The binder covers a patch of loops and one adjoining helix on a bacterial GST N-terminal domain-containing protein. This surface offers aromatic rings, positively charged side chains and stretches of exposed backbone. All structures and binding effects described here are computed, and none is measured.

Target sequence: MNKVLIGFLVLLAVAFNWKKFTADAQTPANISMAHGQQVVLYATDWCGYCARTRKYFKDNNIPFTEYDIEKSSEGREQYDQLNGKGVPLLVVNGEVIRGYNPNAIQQAMKKIN

The starting design, a 63-residue minibinder with three helices: PFYLPPSFLARYAERRGRPPTDDEKERVAAGFSRRIQDLPDLSDEEMEREFDRFLDELDAAES

Predicted structure:
């Protein structure tokens, strides 16, 4: 097998893996790192449990980033990659939390470091 | 679609003496989400009472 063919195959593998690396940017750990290990909330405006979750964060002075999955294509893409089956969906320090759950939020926030 | 909070799932099971079926979870989650979306300032205790009232109303409608 000549060296030119091997070099071509390596370039194709790098190009293919480049797409996989950008697709993998939507994992829970990558989402948390992109937001400084803060809380990320995937929600809608019409969701009562989402409103309750926002209130929890505000009452406890917990900063969070919110994506409306009906208005944000970026938010919807992340939600789908996390296998979202409902709202609210949260990512807290790489932990996926499905639904309003203050105890799970508190435990996940203790995992800083 | 809505995730039913674990506290309300536990409350449902306590009142009914059994866990909810998957269909019951979905109906309860959707119905209660709609009920509380207009009640943004409830305390935790008020929220539990509101959920109890919601379940009472569901029981009455199913009778």
């Amino acid at each position: 097998m000549n060296k030119v063919l091997i070099g071509f195959l390596v370039l194709l593998a790098v190009a293919f893996n480049w797409k996989k690396f950008t697709a993998d940017a939507q994992t829970p750990a990558n989402i948390s790192m992109a937001h400084g290990q803060q809380v990320v909330l995937y929600a809608t405006d019409w969701c009562g449990y989402c409103a309750r979750t926002r209130k929890y964060f505000k009452d406890n002075n917990i900063p969070f980033t919110e994506y409306d999955i009906e208005k944000s294509s970026e938010g919807r893409e992340q939600y789908d990659q996390l296998n979202g089956k409902g709202v609210p969906l949260l990512v807290v320090n790489g932990e996926v939390i499905r639904g309003y759950n203050p105890n799970a939020i508190q435990q996940a926030m203790k995992k800083i470091n | 679609p809505f995730y039913l909070p674990p506290s309300f799932l536990a409350r449902y099971a306590e009142r009914r003496g059994r866990p909810p079926t998957d269909d019951e979870k979905e109906r309860v989650a959707a119905g209660f989400s709609r009920r509380i979306q207009d009640l943004p300032d409830l305390s935790d205790e008020e929220m539990e009472r509101e959920f109890d009232r919601f379940l009472d109303e569901l029981d009455a409608a199913e009778s």

Each mutant is made from the best design so far, called the reference, and compared with it. The starting design is the first reference.

Q: On the binder's second helix, Phe32 rests against target Tyr49, and Ile36 against target Gly48 and Tyr49. What happens with the paired swaps F32L and I36L?

A: The pair is expected to reduce affinity and is dropped. The mutant cannot be placed reliably on the target. Leucine is also hydrophobic, so shape probably matters here, though neither swap can be blamed individually.

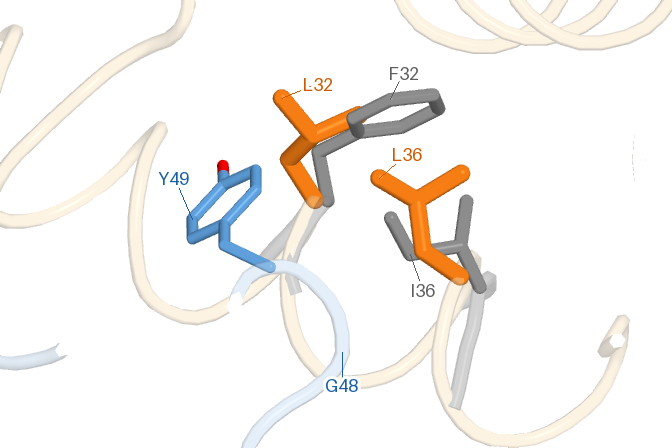
F32L and I36L overlaid on the reference pose beside target Gly48 and Tyr49, with old side chains gray, new ones orange and target residues blue. Only one of the repeated predictions is pictured each time, with dashes for its possible hydrogen bonds; the text follows the consensus of the predictions, so the two can differ.

Q: Tyr3, in the binder's opening loop, lies against target Lys85, Gly86, Val87, Arg98 and Gly99. It hydrogen-bonds to Arg98 and the backbones of Lys85 and Gly86, and pairs backbone to backbone with Val87. What does Y3S do?

A: This swap is expected to reduce affinity, so Tyr3 stays. No dependable binding arrangement emerges. Serine keeps a hydroxyl but is probably too short to span both target loops as the ring does.

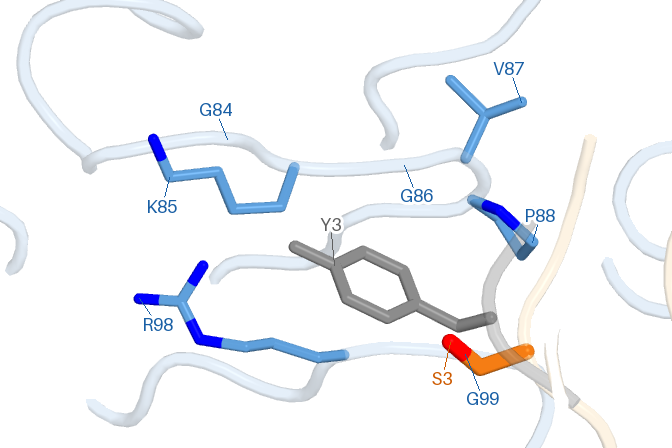
Y3S overlaid on the reference pose, with target Gly84 through Pro88, Arg98 and Gly99.

Q: Ser7, in the binder's first helix, makes no lasting contact with the target. How does S7M fare?

A: It is expected to enhance affinity, and this mutant becomes the reference. Met7 has no regular target partner either, so contacts do not explain the gain. Methionine's greater preference for helices may help.

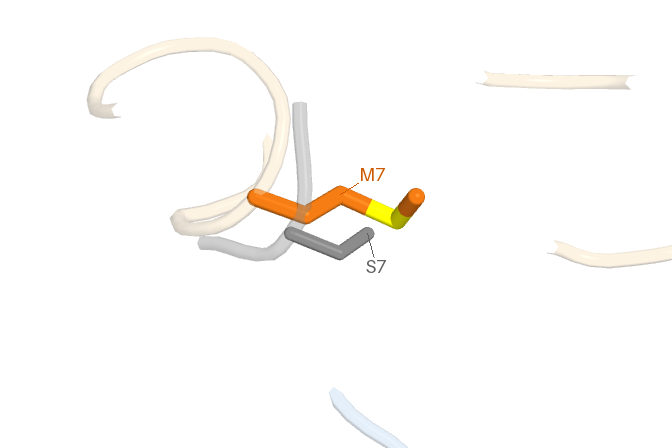
S7M, with no target residue near enough to draw.

Q: Leu4, in the binder's opening loop, only grazes target Tyr49. What follows from L4A?

A: A large reduction in affinity is expected, and Leu4 is retained. The mutant's position on the target is uncertain. So light a contact hardly explains the loss; perhaps leucine braces the loop that presents its neighbors.

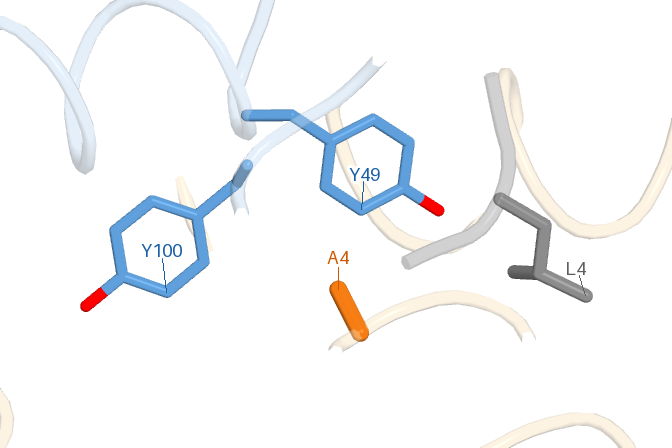
L4A superimposed on the reference pose near target Tyr49 and Tyr100.

Q: Binder Phe2 nestles among target Trp46, Cys47, Tyr49 and Val87. Ser33, on the binder's second helix, touches Tyr49 and hydrogen-bonds to the target's Gly48 backbone. What comes of combining F2M and S33T?

A: Together they are expected to reduce affinity sharply, and neither is kept. The prediction settles on no clear complex. Methionine may fill the ring's space poorly, or threonine's extra methyl may crowd the target.

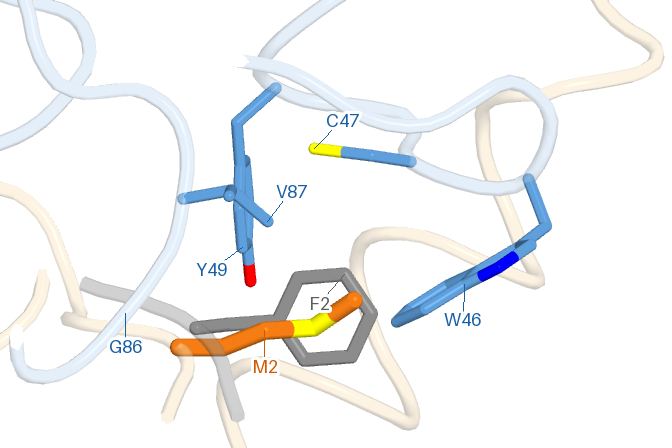
F2M overlaid on the reference pose among target Trp46, Cys47, Tyr49, Gly86 and Val87.

Q: Leu42, in the loop before the binder's third helix, hydrogen-bonds through its backbone to target Arg52. What is the effect of L42E?

A: The swap is expected to reduce affinity greatly, leaving the reference unchanged. Glutamate near arginine sounds attractive, but no trustworthy contacts can be assigned. Leucine's side chain may hold the loop so that its backbone faces Arg52.

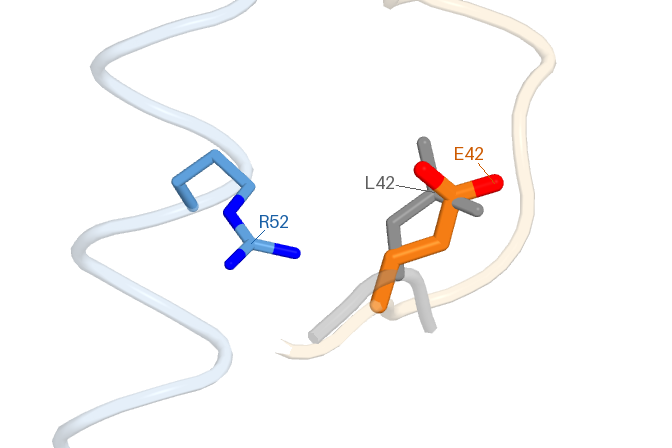
L42E superimposed on the reference pose beside target Arg52.

Q: Back in the binder's opening loop, Phe2 meets target Trp46, Cys47, Tyr49 and Val87. What about F2A alone?

A: Affinity is expected to fall steeply, so Phe2 remains. How this mutant would sit is unresolved. A methyl group probably leaves bare much of the hydrophobic surface that the ring covers.

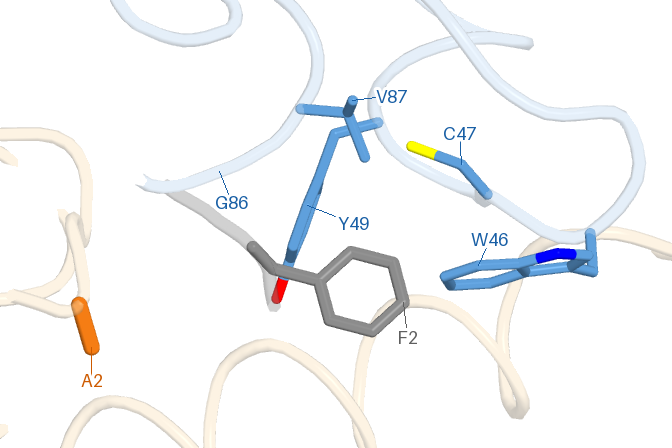
F2A overlaid on the reference pose with target Trp46, Cys47, Tyr49, Gly86 and Val87.

Q: Binder Tyr3 bridges the target loops carrying Lys85 and Arg98, while binder Ile36 touches target Gly48 and Tyr49. How do Y3Q and I36M perform together?

A: They are expected to reduce affinity severely and are discarded. No reliable placement is found. Both swaps introduce flexible side chains, and glutamine, like serine earlier, lacks the ring that position 3 seems to need. Each swap's share of the loss is unknown.

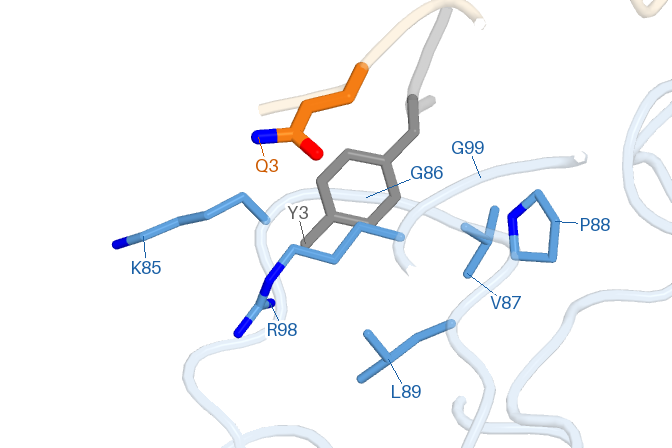
Y3Q laid onto the reference pose with target Lys85 through Leu89, Arg98 and Gly99.

Q: Ala29, on the binder's second helix, uses its backbone to hydrogen-bond with target Tyr49. Where does A29Q lead?

A: It is expected to reduce affinity by a wide margin, and alanine stays. The new contacts are too uncertain to describe. With the backbone already so close to Tyr49, there may be little room for a longer side chain.

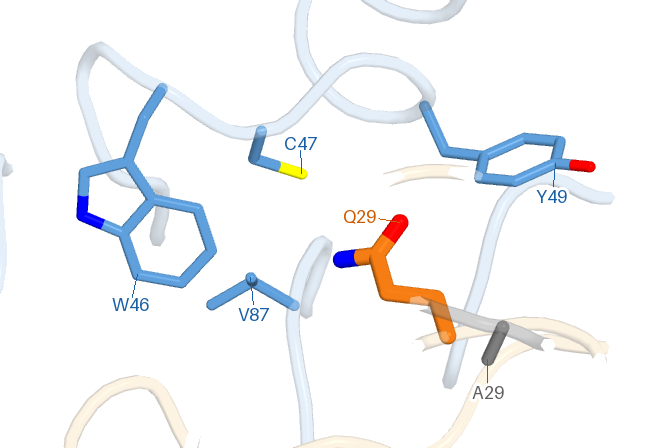
A29Q with target Trp46, Cys47, Tyr49 and Val87.

Q: Gln37, on the binder's second helix, leans on target Trp46, and Met47, on its third, leans on target Arg52. What do Q37H and M47F bring?

A: The combination is expected to enhance affinity, and both swaps enter the reference. His37 touches target Trp46 and Gly48, while Phe47 keeps Arg52 and reaches target Tyr100. Binder Ser33 also gains a backbone hydrogen bond to target Tyr49. Flat rings plausibly suit these aromatic and arginine partners, although either swap could account for the gain.

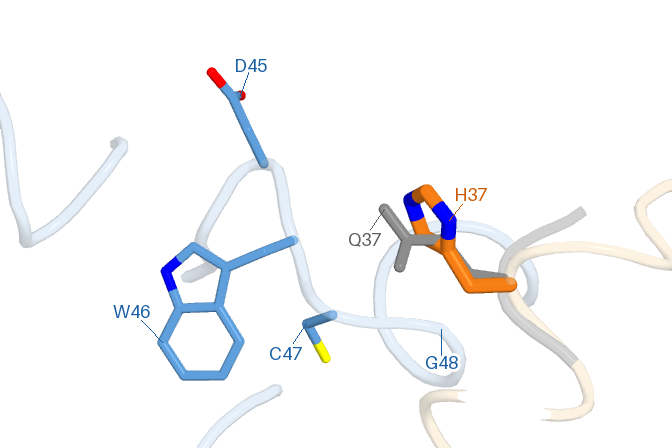
Q37H beside target Asp45, Trp46, Cys47 and Gly48.

Q: Asp44, on the binder's third helix, forms a salt bridge with target Arg52. How does D44M compare?

A: Greatly reduced affinity is expected, so Asp44 is kept. The mutant has no well-defined seat on the target. Uncharged methionine cannot form the salt bridge, which is the likely cause.

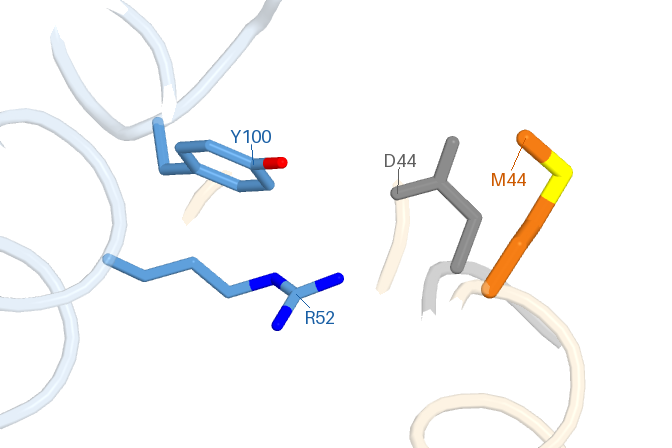
D44M overlaid on the reference pose near target Arg52 and Tyr100.

Q: Neither Glu26, on the binder's second helix, nor Leu39, in the following loop, consistently touches the target. What results from E26D with L39R?

A: These swaps are expected to enhance affinity, and both are carried forward. Asp26 and Arg39 also lack stable target contacts, leaving the gain unexplained and the credit unassigned.

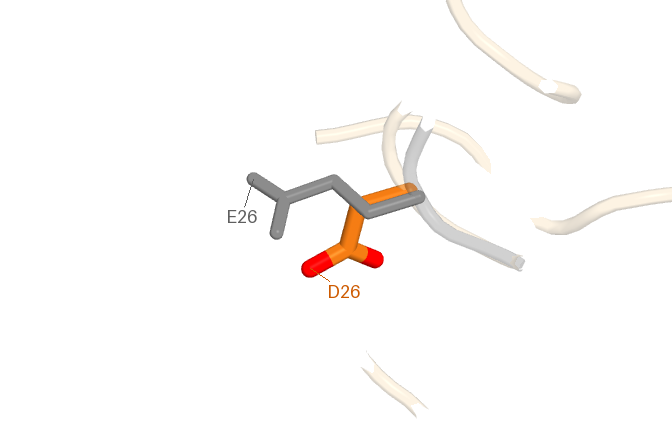
E26D, with no target residue within drawing range.

Q: Binder Phe2 now lies against target Cys47, Tyr49 and Val87. What does F2N change?

A: It is expected to reduce affinity, and the reference stands. Asn2 touches only Tyr49, although binder Pro1 picks up contact with target Lys85. As with alanine, the smaller side chain probably covers this hydrophobic patch too poorly.

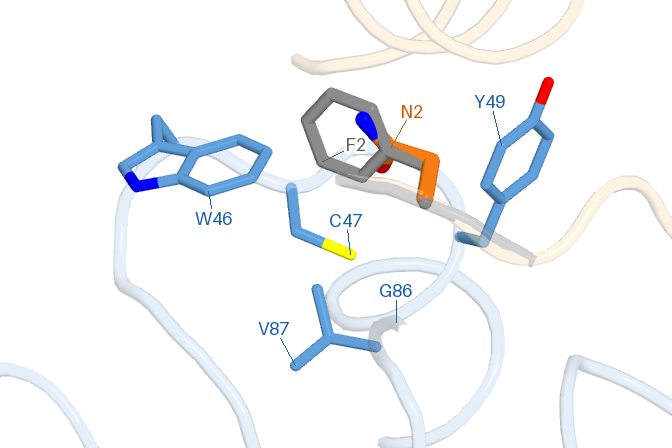
F2N among target Trp46, Cys47, Tyr49, Gly86 and Val87.

Q: Lys25, on the binder's second helix, has no persistent target partner. What happens with K25Y?

A: This swap is expected to enhance affinity greatly and joins the reference. Tyr25 has no persistent partner either. Elsewhere, binder Tyr3 loses a hydrogen bond to the target's Gly86 backbone, and binder Ile36 loses touch with target Tyr49. The contacts do not explain the improvement, which might arise within the binder's own fold.

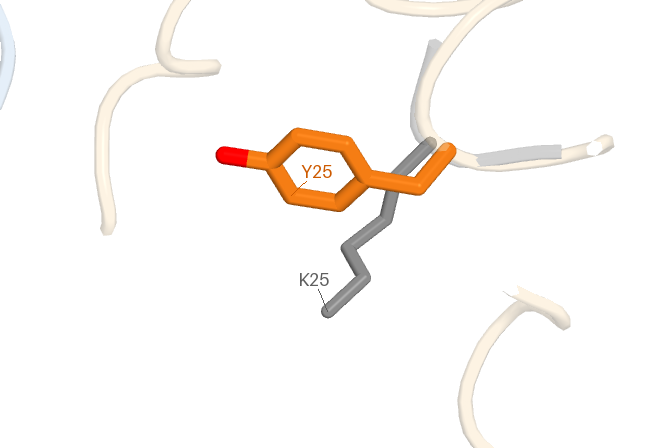
K25Y, with no target residue close enough to show.

Q: Pro5, just before the binder's first helix, sits against target Tyr49 and Tyr100. How does P5I turn out?

A: The swap is expected to reduce affinity substantially and is set aside. No convincing bound arrangement appears. Proline probably both fits against the tyrosines and restrains the loop in a way isoleucine cannot.

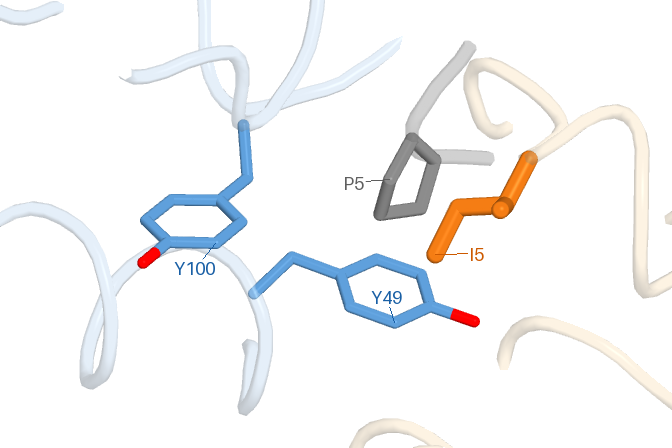
P5I superimposed on the reference pose with target Tyr49 and Tyr100.

Q: Pro1, at the binder's tip, shares a backbone-to-backbone hydrogen bond with target Val87. What is the effect of P1M?

A: Enhanced affinity is expected, and the swap is adopted. Met1 preserves that bond and also lies against target Lys85 and Gly86. Its longer side chain likely adds packing without disturbing the backbone pairing.

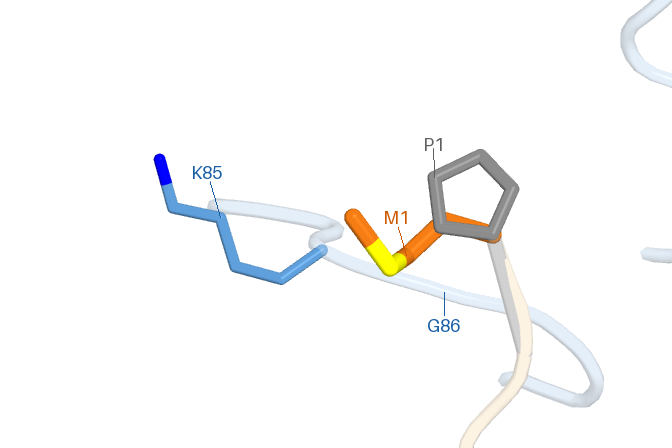
P1M beside target Lys85 and Gly86.

The best design overall carries P1M, S7M, K25Y, E26D, Q37H, L39R and M47F. Together these swaps are expected to enhance affinity greatly over the start, and the interface is predicted with confidence.

Final sequence: MFYLPPMFLARYAERRGRPPTDDEYDRVAAGFSRRIHDRPDLSDEEFEREFDRFLDELDAAES

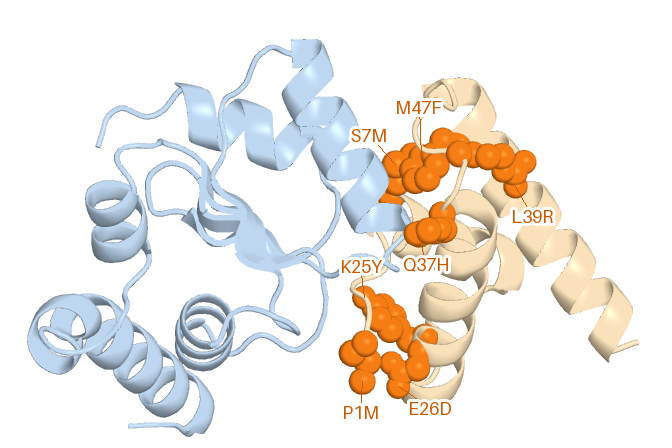
The whole final complex, with the target pale blue, the binder pale orange and side chains that differ from the start as orange spheres.

The predictions favor a binder whose opening loop pairs with the backbone of target Val87 and covers the surface around it. In that loop they prefer methionine at 1, a hydrophobic ring at 2, tyrosine at 3 to link the target's Lys85 and Arg98 loops, leucine at 4, and proline at 5 against target Tyr49 and Tyr100.

Around target Gly48 and Tyr49, they favor a small residue at binder position 29 and, on the evidence of paired swaps only, keeping Phe32, Ser33 and Ile36. Rings at binder positions 37 and 47 are favored as a pair, facing target Trp46 and target Arg52 and Tyr100 respectively. Arg52 also appears to want a negative charge at binder position 44 and the backbone of binder Leu42. Away from direct contact, the binder benefits from Met7, Asp26 with Arg39, and especially Tyr25.

The predictions argue against removing the rings at binder positions 2, 3 and 5, trimming Leu4, enlarging Ala29, putting an acid at 42 or taking the acid away from 44.